# Nanobody designs against a DUF2344 protein

Our target was the DUF2344 domain-containing protein from an Omnitrophica bacterium.

Target sequence: MQKLIVRYSKTGLMIYISQLDLLRVFQRALRRAQLPFVLTKGFNPHPKISFKRALKLGVESYDEEATFYLETPMEPELFRQKIQAQLPEGIKILSVKSEFL

Starting nanobody, numbered sequentially along the chain: QVQLQESGGGLVQAGGSLRLSCAASGNLASILVVGWYRQAPGKEREFVAAILNSGKTFYADSVKGRFTISRDNAKNTVYLQMNSLKPEDTAVYYCASSETIYWGQGTQVTVSS

Every structure and effect reported here comes from a computed prediction of the interface, not from measurement.

## Across the CDR loops

We began with Leu52Phe/Glu99Lys, and computed binding went down sharply. The model could not place this nanobody reliably. Its Leu52 had only brushed the target's Tyr16, but Glu99 had formed a salt bridge with the target's Arg28. Putting a positive lysine opposite that arginine was a plausible cause, although the bulkier phenylalanine may have contributed.

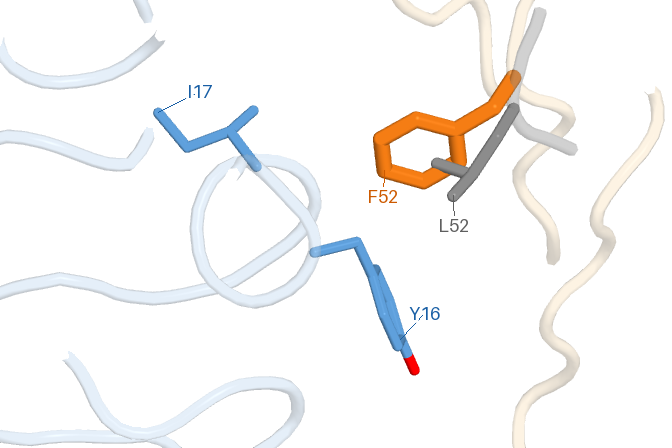
Leu52Phe near the target's Tyr16 and Ile17, with the old side chain gray, the new one orange and target residues blue, as in all close-ups. Only one of the repeated predictions is pictured each time, with dashes for its possible hydrogen bonds; the description keeps to bonds found in a majority of the models.

With Leu32Ile/Leu52Glu/Phe58Ser, computed binding stayed about level. Ile32 kept the contact with the target's Asp21 and added Ile17. Glu52 still only grazed the target's Tyr16, and Ser58 lay against that ring as phenylalanine had. The contacts had changed little, and the starting design remained the incumbent.

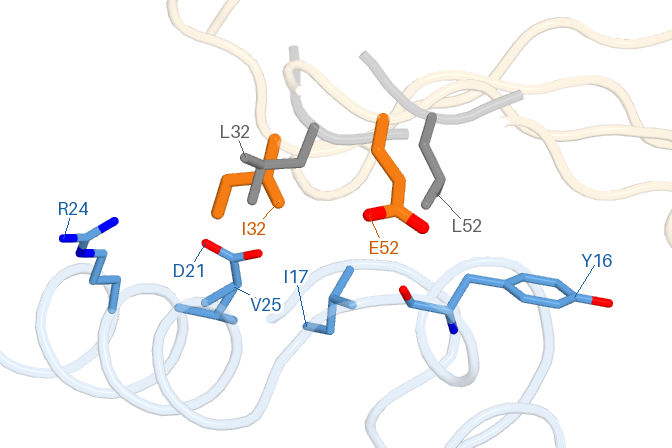
Leu32Ile and Leu52Glu with the target's Tyr16, Ile17, Asp21, Arg24 and Val25.

Glu99Gln/Thr100Met/Ile101Leu was likewise neither a better nor a poorer predicted binder. Gln99 gave up the salt bridge to the target's Arg28, and Leu101 traded packing on the target's Gln86 for faint contacts nearby. Met100 kept the hydrogen bond to the target's Glu89, which ran between backbones. So this salt bridge seemed dispensable, at least with a neutral residue in its place.

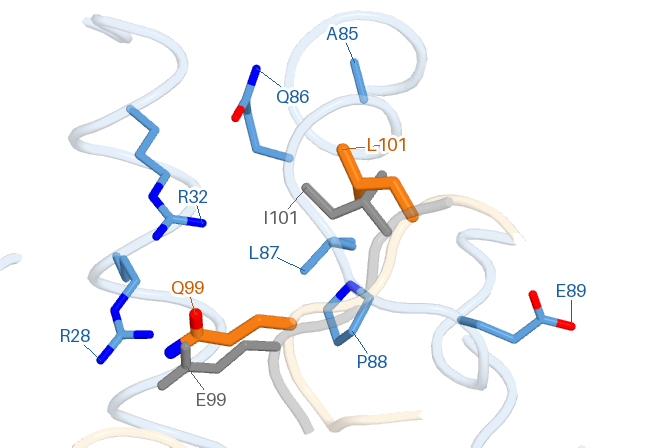
Ile101Leu and Glu99Gln with the target's Arg28, Arg32 and Ala85 through Glu89.

## Around the target's Leu13

Next came Gly35His/Ser97Tyr, a far poorer predicted binder. Both original residues were small and just within reach of the target's Leu13. With two rings in their place, no dependable pose emerged, perhaps for lack of room.

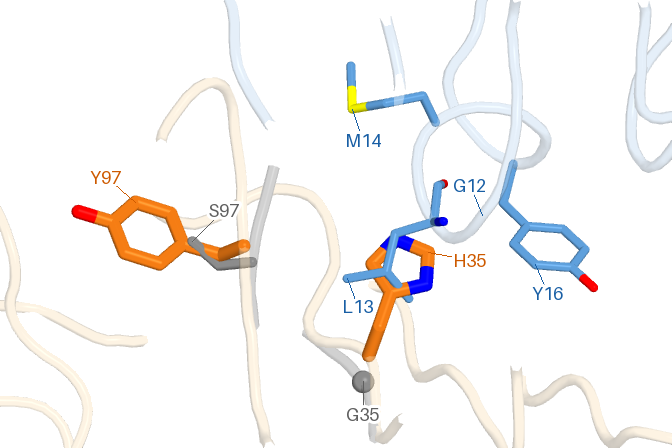
Gly35His and Ser97Tyr laid onto the earlier design's pose, with the target's Gly12, Leu13, Met14 and Tyr16.

For Gly35Leu/Ala96Leu, computed binding went down steeply too, again without a trustworthy pose. Ala96, like Gly35, had made only slight contact with the target's Leu13. You might expect leucines to suit a hydrophobic neighbor, but they may have crowded it or disturbed the nanobody's own packing.

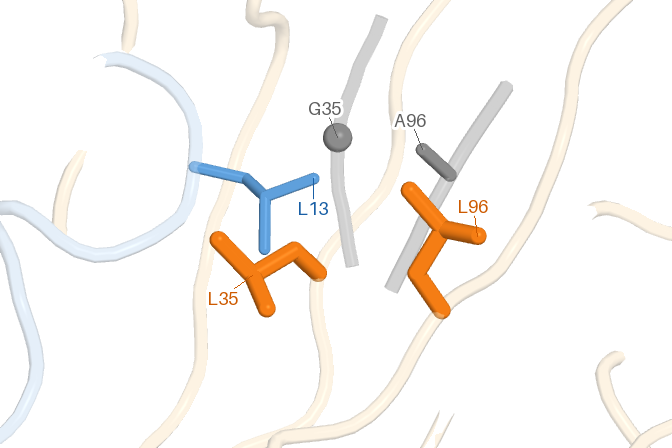
Gly35Leu and Ala96Leu beside the target's Leu13.

Gly35Asp/Ser98Leu/Ile101Met also made a much poorer predicted binder, with no settled placement. Ser98 had skimmed the target's Met14 and Pro88, while Ile101 had rested on Gln86. Aromatic, aliphatic and acidic replacements of Gly35 had now all accompanied large losses. That suggested a need for glycine's small size, though none was tried alone.

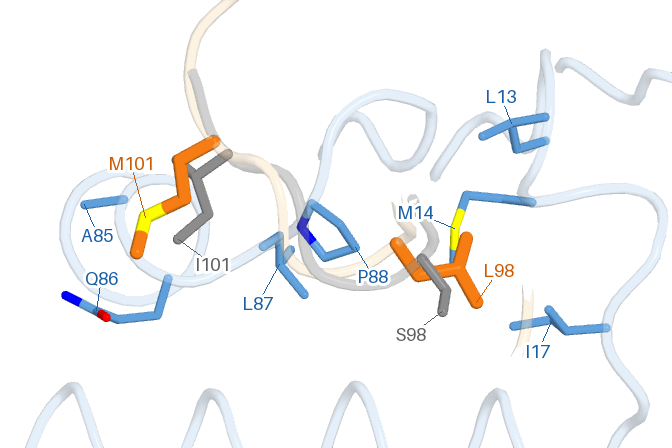
Ile101Met and Ser98Leu laid onto the earlier design's pose, with the target's Leu13, Met14, Ile17 and Ala85 through Pro88.

## The Tyr16 patch and the charged residues

With Ala50Val/Ile101Arg, computed binding went up, and this design became the incumbent. Val50 reached the target's Leu13 as well as Tyr16. Arg101 left the target's Gln86 to form a salt bridge with Glu89 and a hydrogen bond to the Leu87 backbone. Elsewhere, binder residues 32, 52 and 58 gained packing, while Tyr37 and Thr100 lost hydrogen bonds and Glu99 its salt bridge. Amid so much rearrangement, neither replacement could take sole credit.

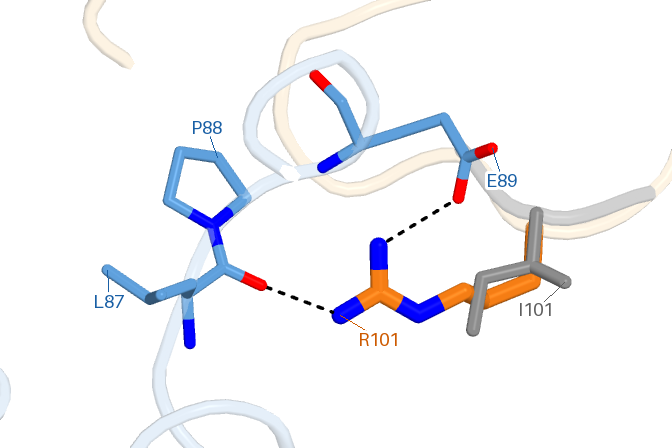
Ile101Arg, with the old binder laid onto the new pose, beside the target's Leu87, Pro88 and Glu89.

Leu32Lys/Leu52Ile gave a poorer predicted binder than that incumbent. Lys32 formed a salt bridge with the target's Asp21, but also came close to the like-charged Arg24, which may have offset the attraction. Ile52 loosened the packing on the target's Tyr16, and the binder's Arg101 lost its salt bridge.

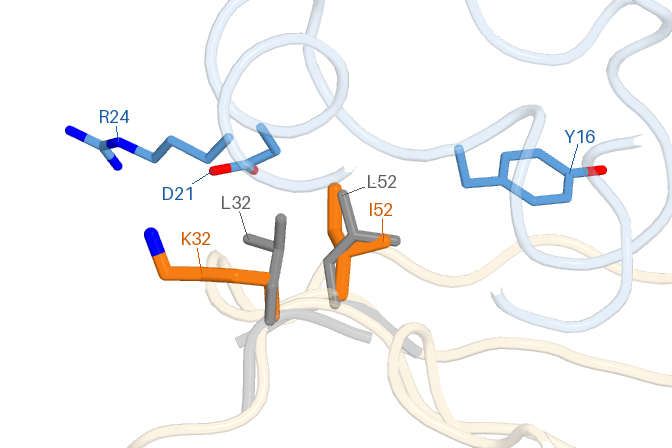
Leu32Lys and Leu52Ile, with the old binder laid onto the new pose, near the target's Tyr16, Asp21 and Arg24.

Then came Ser98Asp on its own, and computed binding went up. Serine had made a backbone hydrogen bond with the target's Glu89. Aspartate instead engaged the target's Arg28 through a salt bridge and a hydrogen bond involving backbone, and the binder's Tyr37 regained its bond to the target's Leu13. Here we could credit a single replacement, most likely for bringing an acid to an arginine. Asp98 joined the incumbent.

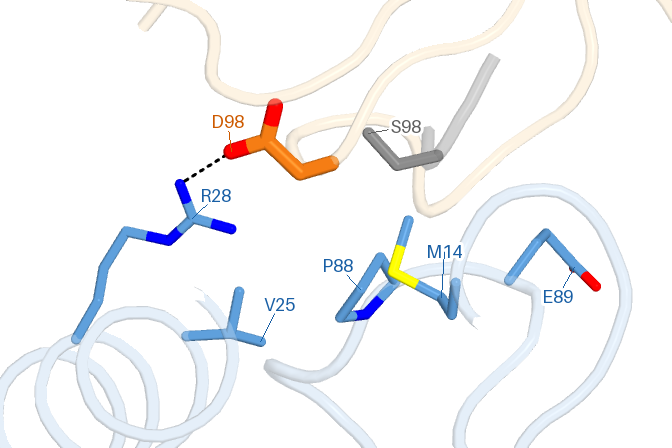
Ser98Asp with the target's Met14, Val25, Arg28, Pro88 and Glu89.

Val33Ile/Val50Ala was a better predicted binder again, and we carried both replacements forward. Val33 had packed only against the target's Ile17, whereas the longer isoleucine spanned Leu13, Tyr16 and Ile17. Position 50, back to alanine, withdrew to light contact with the target's Leu13 and Tyr16. Perhaps this hydrophobic patch was better covered from position 33.

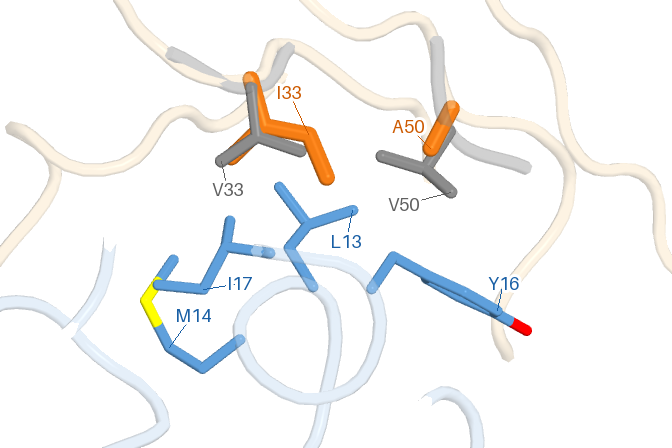
Val33Ile and Val50Ala with the target's Leu13, Met14, Tyr16 and Ile17.

Computed binding went down with Phe58Tyr/Glu99Asn/Thr100Met. In the incumbent, Glu99 now bridged both Arg28 and Arg32 of the target; asparagine kept just a hydrogen bond to Arg32. Met100 lost the backbone bond to the target's Glu89, while Tyr58 stayed on Tyr16. A neutral residue 99 and Met100 had been tolerated earlier, so their cost may have depended on the surrounding contacts.

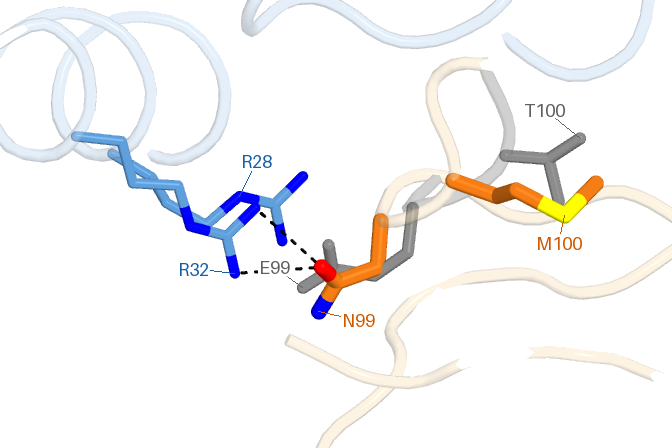
Glu99Asn and Thr100Met with the target's Arg28 and Arg32.

## Binder positions 32 and 101 and their surroundings

Leu32Tyr/Leu52Gln/Arg101Tyr proved a better predicted binder and took over as the incumbent. Leu32 had contacted only the target's Asp21, but tyrosine's broad ring also lay along Arg24 and Val25. Gln52 turned a marginal contact into a hydrogen bond with the target's Tyr16 backbone. Tyr101 exchanged arginine's bond to the target's Ala85 backbone for one to Arg32, and extended the packing on Gln86 and Leu87 to Pro88. Any of the three could have helped.

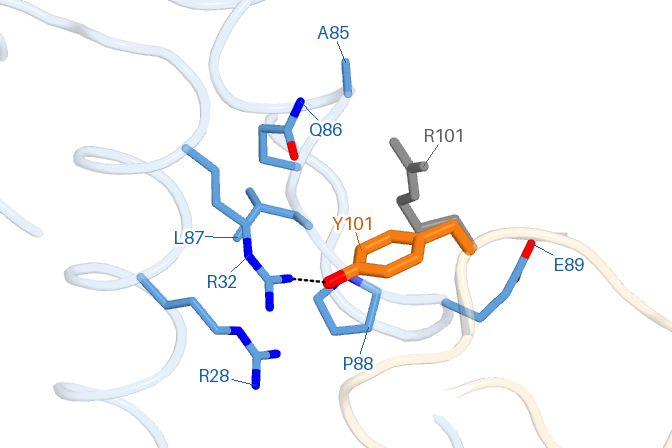
Arg101Tyr with the target's Arg28, Arg32 and Ala85 through Glu89.

With Tyr32Leu/Asn53Asp, computed binding went down. Leucine gave up the target's Arg24 and Val25, keeping only Asp21. Asn53 had had no consistent partner, and aspartate there put a negative charge near that same Asp21. Lost packing and added repulsion were both reasonable explanations.

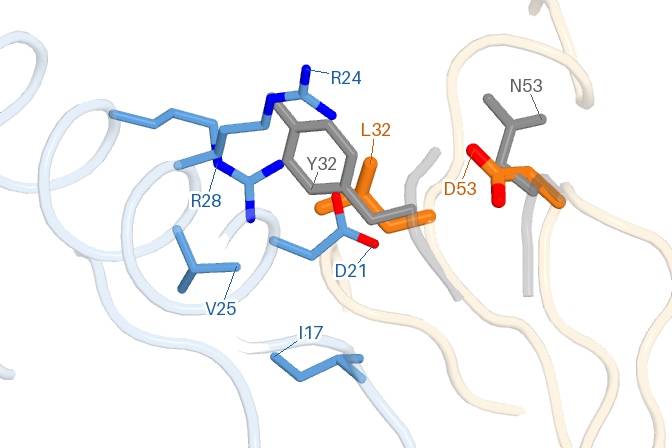
Tyr32Leu and Asn53Asp with the target's Ile17, Asp21, Arg24, Val25 and Arg28.

Ala29Ser/Tyr101Arg left computed binding essentially unchanged, so the incumbent stood. Neither residue at position 29 held a lasting contact. Arg101 returned to the target's Ala85 backbone and still packed against Gln86 and Leu87. This suggested that the earlier gain owed more to Tyr32 or Gln52 than to Tyr101.

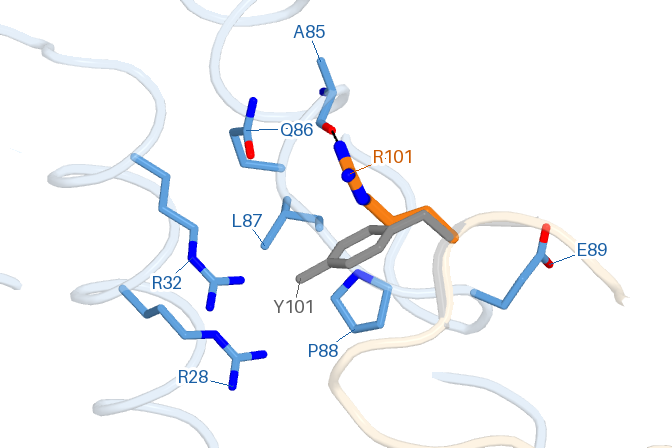
Tyr101Arg with the target's Arg28, Arg32 and Ala85 through Glu89.

Tyr32Glu/Ser97Tyr was a far poorer predicted binder. Glu32 lost the ring's packing and set an acid beside the target's Asp21. Tyr97, for all its bulk, hardly met the target's Leu13, and the binder's Ile33 and Ala50 both lost their packing on the target's Tyr16. Repulsion and crowding may have acted together.

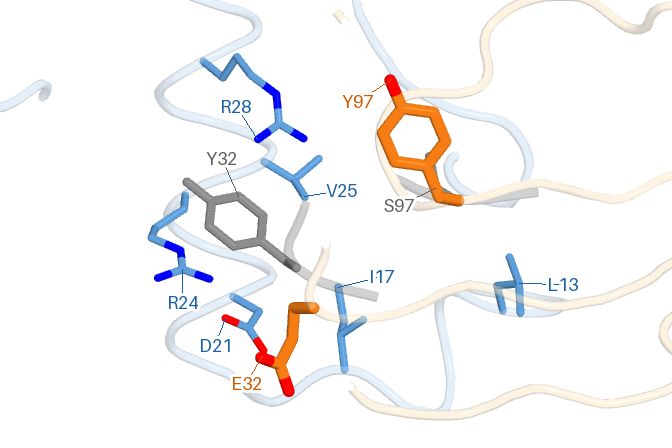
Tyr32Glu and Ser97Tyr with the target's Leu13, Ile17, Asp21, Arg24, Val25 and Arg28.

For Tyr32Lys/Ala50Thr, computed binding went down heavily, and the pose was too uncertain to read. Lysine removed the ring that had covered the target's Asp21, Arg24 and Val25, and may again have been repelled by Arg24. Threonine brought a polar, branched side chain to where alanine had met the target's Tyr16. We could not separate the two effects.

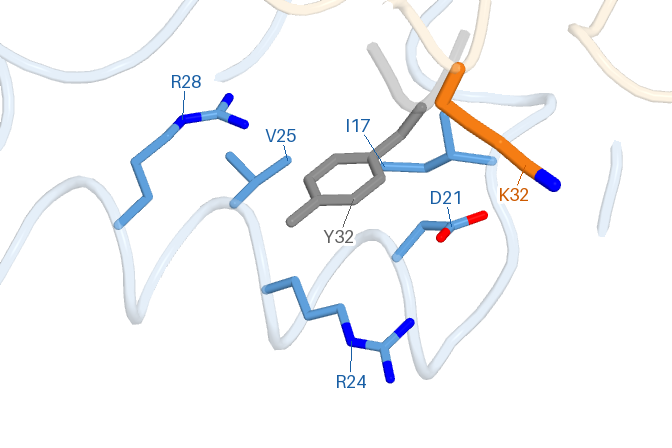
Tyr32Lys with the target's Ile17, Asp21, Arg24, Val25 and Arg28.

## The whole interface

The best design carried Leu32Tyr/Val33Ile/Leu52Gln/Ser98Asp/Ile101Tyr relative to the start. It was a far better predicted binder, with a confidently modelled interface.

Final sequence: QVQLQESGGGLVQAGGSLRLSCAASGNLASIYIVGWYRQAPGKEREFVAAIQNSGKTFYADSVKGRFTISRDNAKNTVYLQMNSLKPEDTAVYYCASDETYYWGQGTQVTVSS

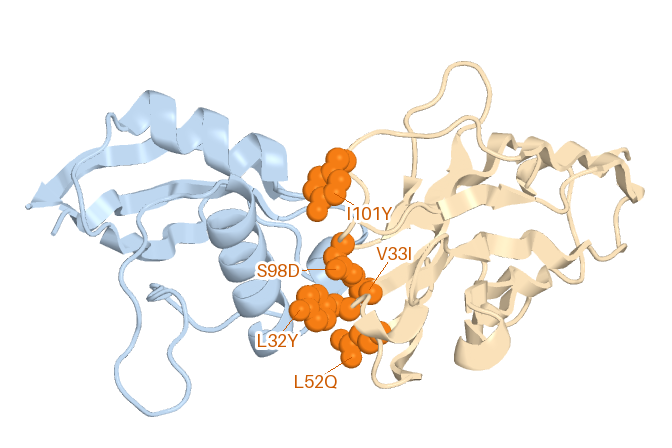
The whole final complex, with the target pale blue, the binder pale orange and side chains that differ from the start as orange spheres.

So what did this target want? The predictions favored hydrophobic cover for its Leu13, Tyr16 and Ile17, supplied by the binder's Ile33, Tyr37, Phe47, Ala50 and Phe58. Tyr37 and Gln52 added hydrogen bonds to the backbone of that patch.

Facing the target's Arg28 and Arg32, they favored acids at binder positions 98 and 99, with Asp98 the best supported. Over the mixed charges of the target's Asp21 and Arg24, they favored a broad, neutral tyrosine at 32. Along the target's Gln86 to Glu89, the binder used either tyrosine or arginine at 101, the backbone of Thr100 and the ring of Trp103.

The things to avoid came from combined replacements, so they were less certain. The predictions argued against any side chain at binder position 35, bulk at 96 or 97, either charge at 32, an acid at 53 and a positive charge at 99.